# Mutating a minibinder against a retrotransposon gag domain

An exposed helical phenylalanine sat at the center of the chosen site on this target, a retrotransposon gag domain-containing protein from Asteraceae. All structures and effects below came from prediction rather than experiment, and real binding may differ.

Target sequence: MSTTNDNQPPNPTTSAASLHPAYSVSNIQLKIRTLDGKKVTYSSWVKLFQFHAIAYKVLSHLDGTPQPNSTAPTYAAWKELDALVSQWIYSIVSDELLTQILDTSATARDTWLKLDKIFHFNKQTRATALETQFINLKLAACASVDDYCQQLKDLANQLVDVDHPISDSRLVLQLVRGLSTEFATTAQLIHAQKADWDLARTMLHDEVIRQESQ

Starting binder: MDLDVDDFSPEERKDYARLLKPYIKELEKLYNKLKEEGGDEDYIEYLKEQIEEIKEFRKKLRS

This is the structural model for those sequences.
């Protein structure tokens, strides 16, 4: 004996509200390594978190897309997702960073921008110090011409790491600027020939040899 | 996604490729779960596309 109940009314909803994909994320700290305390750079961590936000359709909470007005019907749902994205960030930064960025009234974008400022401020401070060392380096403060050239190159390389690359022409100009008076003629020749770094260094090496043989 | 691996140092490329591997695996687990449960097909296709893009980026980091 089988019975069917044909008296059931149609389902009144046109669609069930499906959960946003972001709600399926559990234990994000097992999926994304914590920023700081390991060899995880900020630039790598940022890109991984951006991929995460794209995959779970919450990039708009980070990228500057305007939030809905607090009176809009979409605001409550937006606010829940925004709180979730903030919680992800809080759970995958070190305790030291957390104390700097934690703010119960902040949006995920506010939190994101605080991280950016922390890491760019530290990078900019180091860049300023490296620039000062670069423009002030003199041959007289170095053990030899070889040492002077190496220290300039090392500073230029360190400036690349903080997004302040030194052009070859600027590197050569600083090489010439920091020379002592016994190299004044060689400095004029380097400048007049518009020598690149390799030629300029070779011209200085040759002059050192010439002066030592005298 | 328009990412240029040449903007990364060799050390950064190595670290980033190492971080991406387990993350890609977690996204693949989600994709498979949604395929089995009959999840939102538009999202499942979107997720597949994102996984493929991240895999291609990782491949470029390692080349």
């Amino acid at each position: 004996m089988s019975t069917t109940n044909d008296n059931q009314p149609p389902n009144p909803t046109t669609s069930a509200a499906s959960l946003h994909p972001a709600y399926s994320v559990s234990n994000i700290q097992l999926k994304i390594r914590t920023l700081d305390g390991k060899k995880v750079t900020y630039s790598s961590w940022v890109k991984l978190f951006q991929f995460h936000a794209i995959a779970y359709k919450v990039l708009s909470h980070l990228d500057g897309t305007p939030q809905p007005n607090s009176t809009a019907p979409t605001y409550a749902a937006w606010k829940e997702l925004d709180a979730l994205v903030s919680q992800w960030i809080y759970s995958i930064v070190s305790d030291e960073l957390l104390t700097q960025i934690l703010d119960t009234s902040a949006t995920a974008r506010d939190t994101w921008l605080k991280l950016d400022k922390i890491f760019h401020f530290n990078k900019q401070t180091r860049a300023t110090a490296l620039e000062t060392q670069f423009i002030n380096l003199k041959l007289a403060a170095c053990a030899s011409v070889d040492d002077y050239c190496q220290q300039l190159k090392d500073l230029a390389n360190q400036l690349v790491d903080v997004d302040h690359p030194i052009s070859d022409s600027r590197l050569v100009l600083q090489l010439v600027r920091g020379l002592s008076t016994e190299f004044a003629t060689t400095a004029q020749l380097i400048h007049a020939q518009k020598a690149d770094w390799d030629l300029a260094r070779t011209m200085l090496h040759d002059e050192v040899i010439r002066q030592e043989s005298q | 996604m328009d990412l240029d691996v040449d903007d990364f140092s060799p050390e950064e490329r190595k670290d980033y490729a190492r971080l991406l591997k387990p993350y890609i695996k977690e996204l693949e687990k989600l994709y498979n779960k949604l395929k089995e449960e009959g999840g939102d097909e538009d999202y499942i296709e979107y997720l597949k596309e994102q996984i493929e893009e991240i895999k291609e980026f990782r491949k470029k980091l390692r080349s």

The 63-residue binder surrounded that phenylalanine, target F51, with two helices and an N-terminal loop. Each variant was compared with the working design, the best found up to that point.

## 1. L30I

Binder L30, in helix 1, rested against target Y56. With isoleucine, the model judged binding much less likely. No reliable pose emerged, perhaps because branching beside the backbone fitted this helical contact poorly.

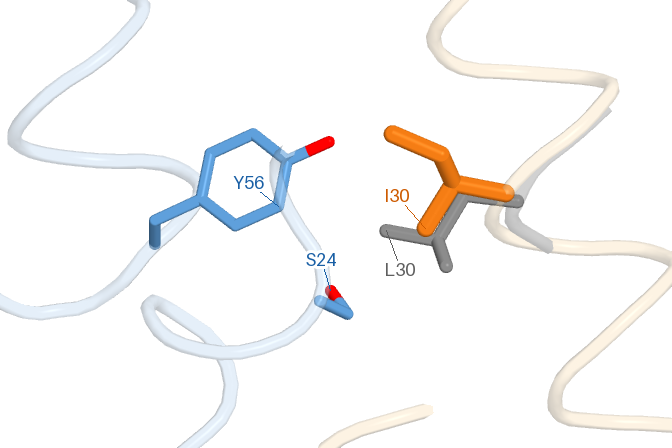
L30I overlaid on the earlier pose near target S24 and Y56, with the old side chain gray, the new one orange and target residues blue. The close-ups each come from a single predicted structure, whose polar contacts are dashed; the text goes by what most predictions agree on, which may be fewer bonds.

## 2. Y23F and Y43R

Binder Y23 (helix 1) contacted target K31, I32 and L48 and hydrogen-bonded to H52. Binder Y43 (helix 2) touched target P21 and K57 and bonded to the A55 backbone. Predicted chances of binding fell sharply, and the binder could not be placed confidently. Removing a hydroxyl or putting arginine beside K57 could each have been responsible.

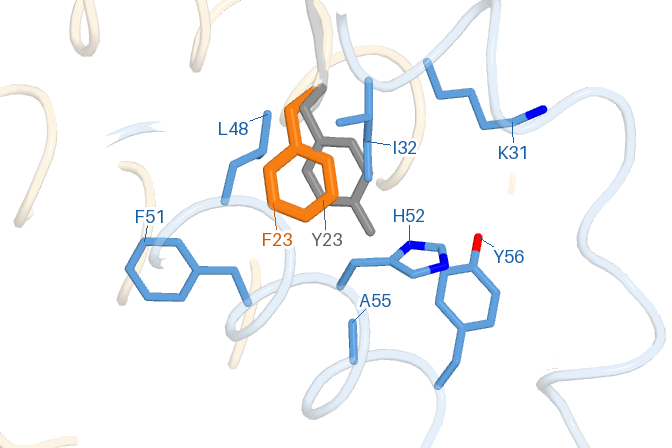
Y23F overlaid on the earlier pose among target K31, I32, L48 and H52.

## 3. D15Q and E26Q

In helix 1, binder D15 grazed target K39 and E26 lay against target K31. The model rated this variant far less likely to bind. The pose shifted, Q15 had no stable partner and Q26 only brushed K31. One or both negative charges may have suited this lysine-rich surface.

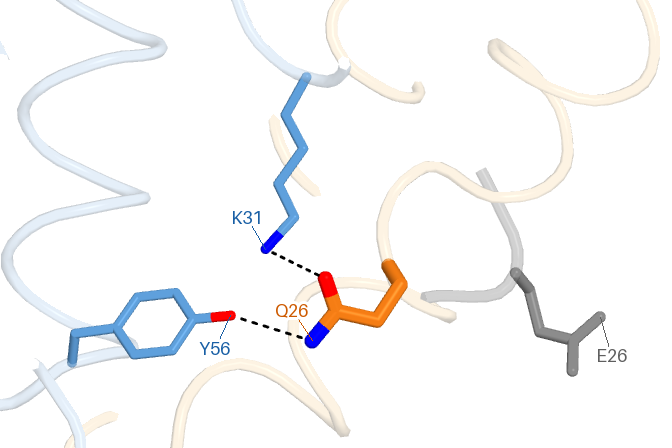
E26Q near target K31 and Y56, with the old binder overlaid on the new pose.

## 4. L27I

Binder L27, in helix 1, met target A55 and Y56. Binding became much less likely by the model, which found no dependable pose. As at binder position 30, side-chain shape apparently mattered beyond hydrophobicity.

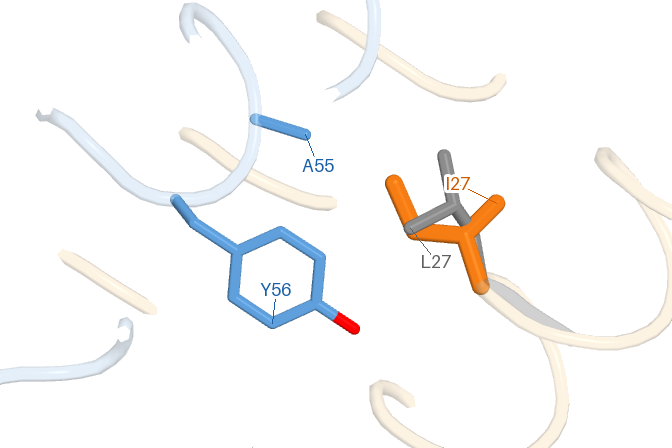
L27I overlaid on the earlier pose beside target A55 and Y56.

## 5. L20M

Binder L20, in helix 1, leaned on target F51. The predicted likelihood of binding hardly moved, and leucine stayed. Methionine kept the contact, suggesting room for different nonpolar shapes.

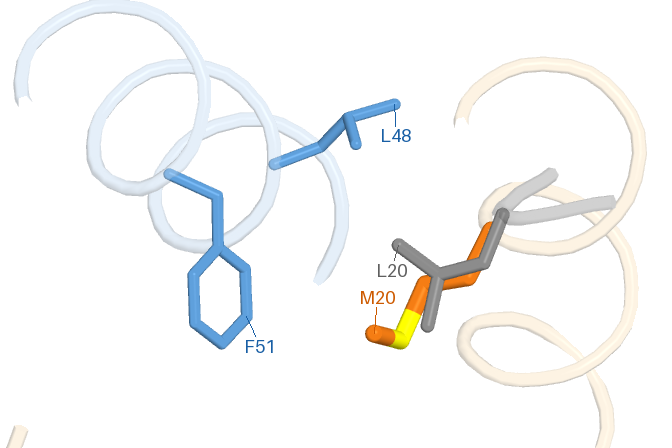
L20M beside target L48 and F51.

## 6. E11Y and L19M

In helix 1, binder E11 had no consistent partner and L19 touched target R33. The model found the pair more likely to bind, making this the working design. Y11 reached target K153, V160 and L171, hydrogen-bonding to K153 and N157, while M19 met target S44. Binder D15 formed a salt bridge with K153, and binder R18 no longer sat near the like-charged R33. The broader interface may have helped, but neither mutation was tested alone.

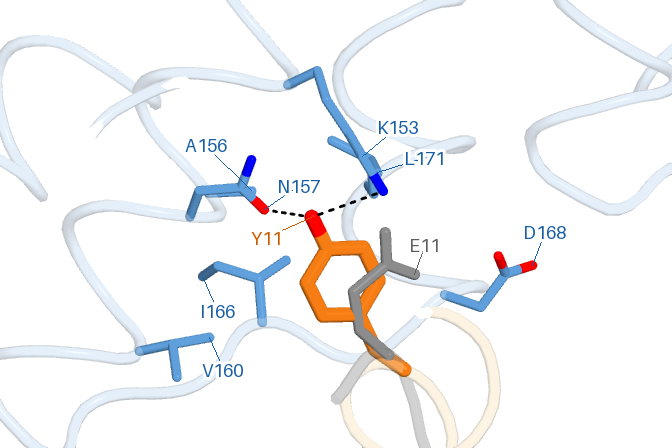
E11Y near target K153, N157, V160 and L171, with the old binder overlaid on the new pose.

## 7. P22V

Binder P22, in helix 1, made no lasting target contact. Valine made binding more likely in the model and was carried forward. It only skimmed target L30 and K31, so the benefit may have come from restoring a helical backbone hydrogen bond that proline cannot donate.

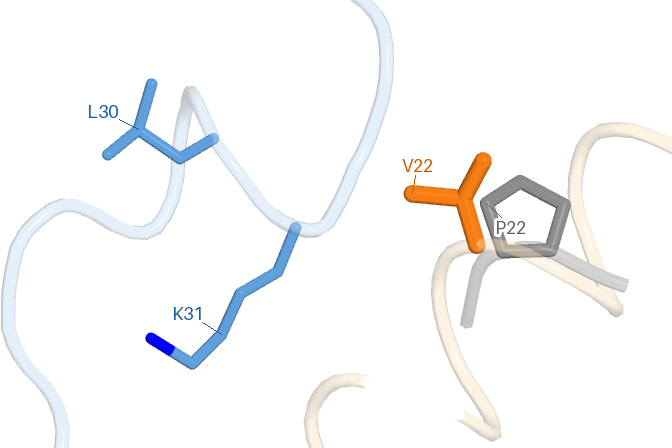
P22V near target L30 and K31.

## 8. Y46F and Q50H

In helix 2, binder Y46 contacted target I54, A55 and K57 and hydrogen-bonded to the I54 backbone, while binder Q50 touched target I54. This variant was predicted to be much less likely to bind. F46 lost the hydrogen bond and the K57 contact. H50 met target F51, I54 and A55 and bonded to the F51 backbone, which apparently did not compensate.

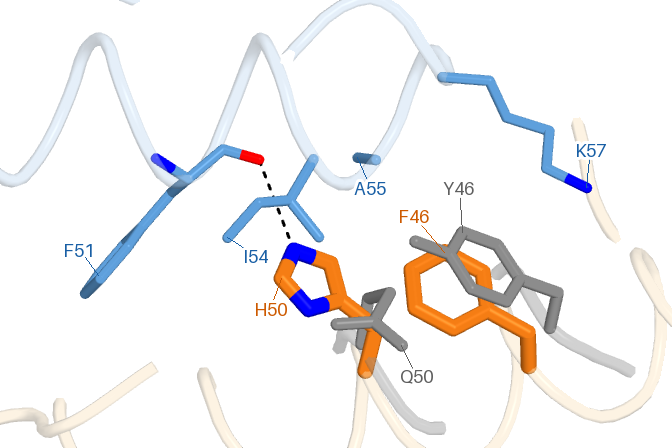
Y46F and Q50H against target F51, I54, A55 and K57.

## 9. Q50H

Binder Q50, adjoining target I54, was next mutated alone. By the model, binding was less likely, though the drop was smaller than for the pair. Histidine made the same added contacts, while binder Y11 lost a bond to the target A156 backbone and M19 left target V40. The comparison suggested that removing the Y46 hydroxyl had carried its own cost.

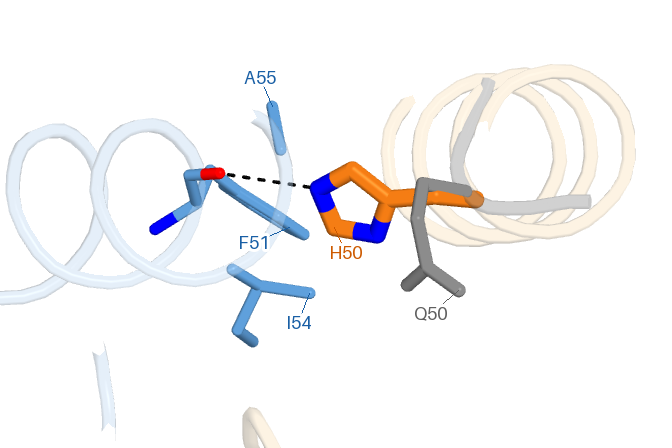
Q50H against target F51, I54 and A55.

## 10. F8W and Y23H

Binder F8, in the N-terminal loop, covered target S43, S44 and K47, and Y23 spanned target K31, I32, L48 and H52. The modelled chance of binding declined. W8 retained only S44, while H23 retained L48 and H52 without the hydrogen bond. Either poorer fit could have explained the result.

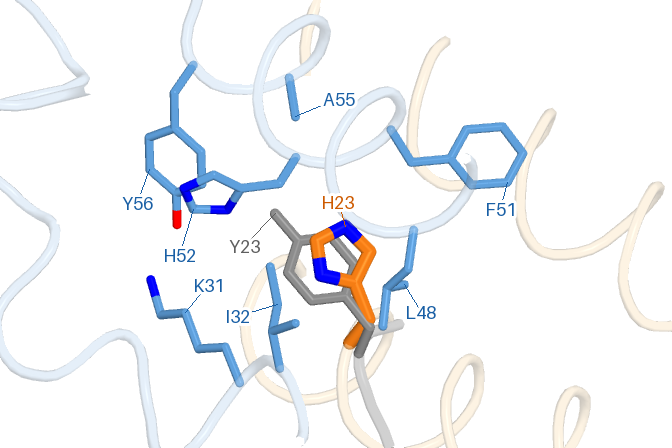
Y23H among target K31, I32, L48 and H52.

## 11. F57M

Binder F57, in helix 2, adjoined target F51. Methionine was about as likely to bind, by the model, and was not adopted. The contact survived, implying that it needed no aromatic ring.

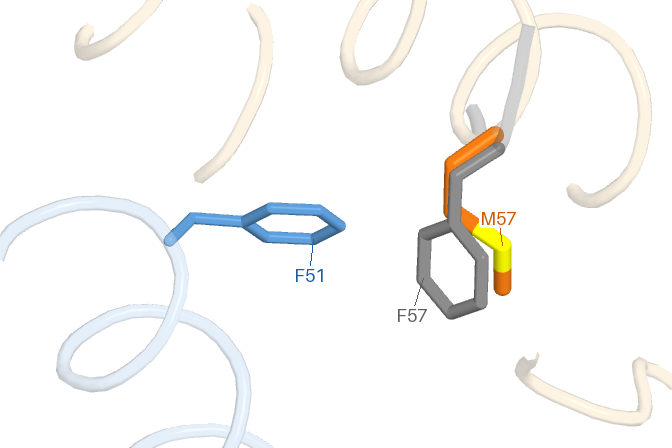
F57M beside target F51.

## 12. L20Y and D40S

Binder L20 touched target F51, and D40, in a binder loop, grazed target A17. The prediction was essentially unchanged, so neither mutation was kept. Y20 held F51 and added a hydrogen bond to the target L48 backbone, while S40 had no stable contact. Gains and losses around binder positions 9 to 12 may have cancelled out.

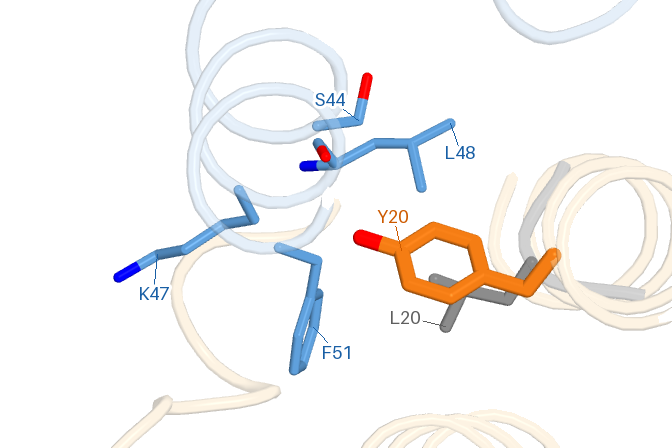
L20Y near target S44, K47, L48 and F51.

## 13. F8S and I54T

Binder F8 lay across target S43, S44 and K47, and binder I54, in helix 2, met target F51. The model considered binding far less likely. S8 scarcely reached K47, although T54 still touched F51. Both mutations removed nonpolar surface, a plausible cause that could not be assigned to either alone.

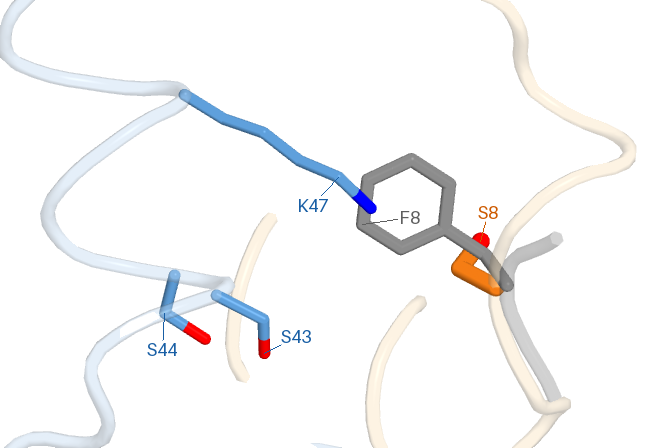
F8S near target S43, S44 and K47.

## 14. Y16L

Binder Y16, in helix 1, contacted target S44 and K47 and hydrogen-bonded to the L48 backbone. Leucine was more likely to bind, according to the model, and joined the working design. It kept S44 and K47 without that bond, while the backbones of binder M1 and L3 gained bonds to target Q50 and K47, respectively. The smaller side chain may have let the loop settle differently.

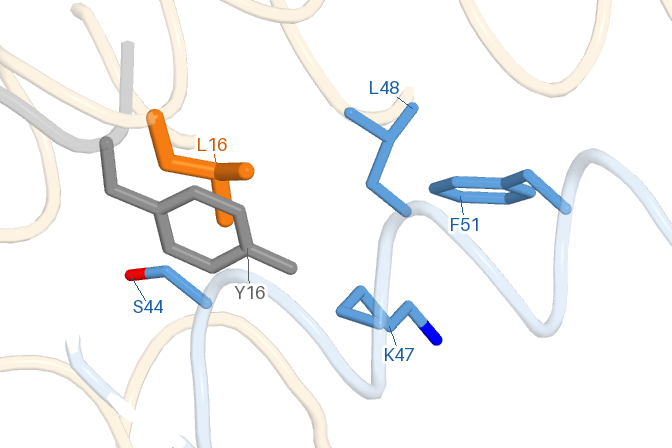
Y16L near target S44, K47, L48 and F51.

## 15. M1N and D40E

Binder M1 bonded through its backbone to target Q50, and binder D40 now lacked a regular partner. Binding looked about equally likely to the model, and the working design stood. N1 preserved the bond, which required no particular side chain, and E40 merely brushed target A17.

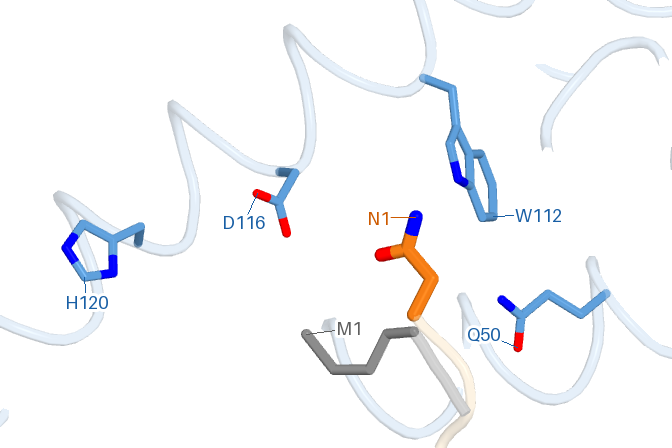
M1N near target Q50, D116 and H120.

## 16. L3G

Binder L3, in the N-terminal loop, touched target S43 and bonded through its backbone to K47. Glycine left the predicted chance of binding about level and was not retained. Both contacts vanished, as did the binder M1 bond, while binder K14 gained a salt bridge with target D198. The loop's first residues therefore seemed dispensable, leaving the Y16L gain incompletely explained.

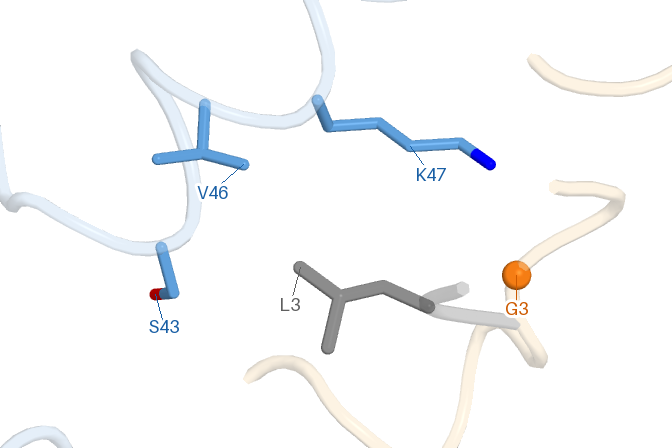
L3G near target S43, V46 and K47.

## 17. M1V

Binder M1, with its backbone bond to target Q50, was changed alone. Valine was neither more nor less likely to bind in the model, and methionine remained. The bond persisted, again suggesting that this side chain mattered little.

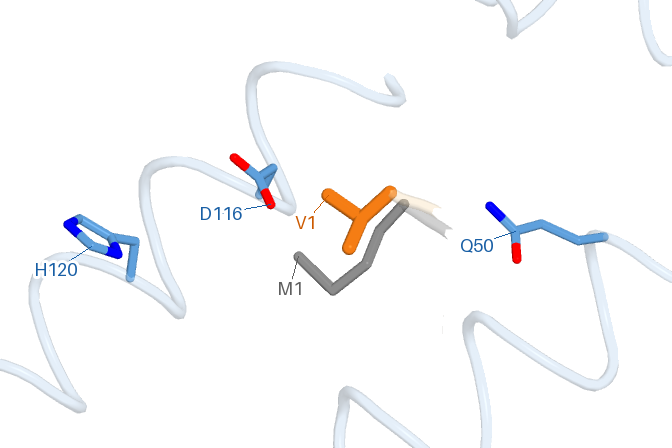
M1V near target Q50, D116 and H120.

## Final design and target preferences

The best design was variant 14, carrying E11Y, Y16L, L19M and P22V. It had a confidently predicted interface and was much more likely to bind than the start, by the model. Binder Y11 made no steady target contact in the final structure, and D15 paired with target R33, so the K153 contacts seen earlier appeared inessential.

Final binder: MDLDVDDFSPYERKDLARMLKVYIKELEKLYNKLKEEGGDEDYIEYLKEQIEEIKEFRKKLRS

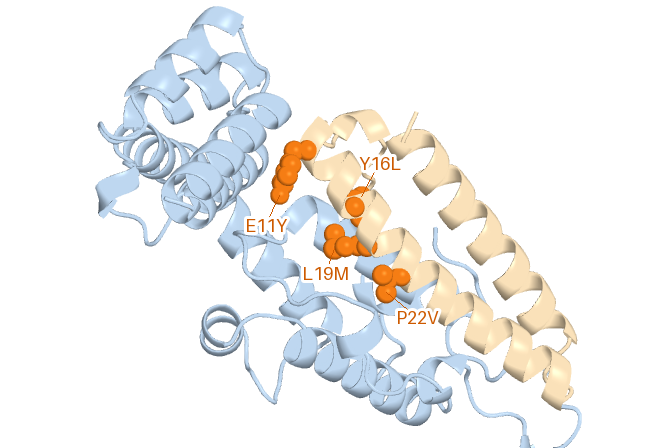
The final complex, with the target pale blue, the binder pale orange and mutated side chains as orange spheres.

The predictions favored nonpolar cover for target F51 from binder positions 20, 54 and 57, with some freedom of shape at 20 and 57. Target A55 and Y56 were more selective, preferring leucine to isoleucine at binder 27 and 30. Leucine outperformed tyrosine at binder 16, beside target S44 and K47, and valine outperformed proline at binder 22.

On evidence from paired mutations, the model also favored keeping binder Y23, Y43 and Y46, which hydrogen-bonded to target H52 and the A55 and I54 backbones, along with binder F8 and the acidic D15 and E26. The predictions argued against histidine at binder 50, neutralizing both acids, or making binder 8 and 54 small and polar together. Extra contacts alone did not reliably improve predicted binding.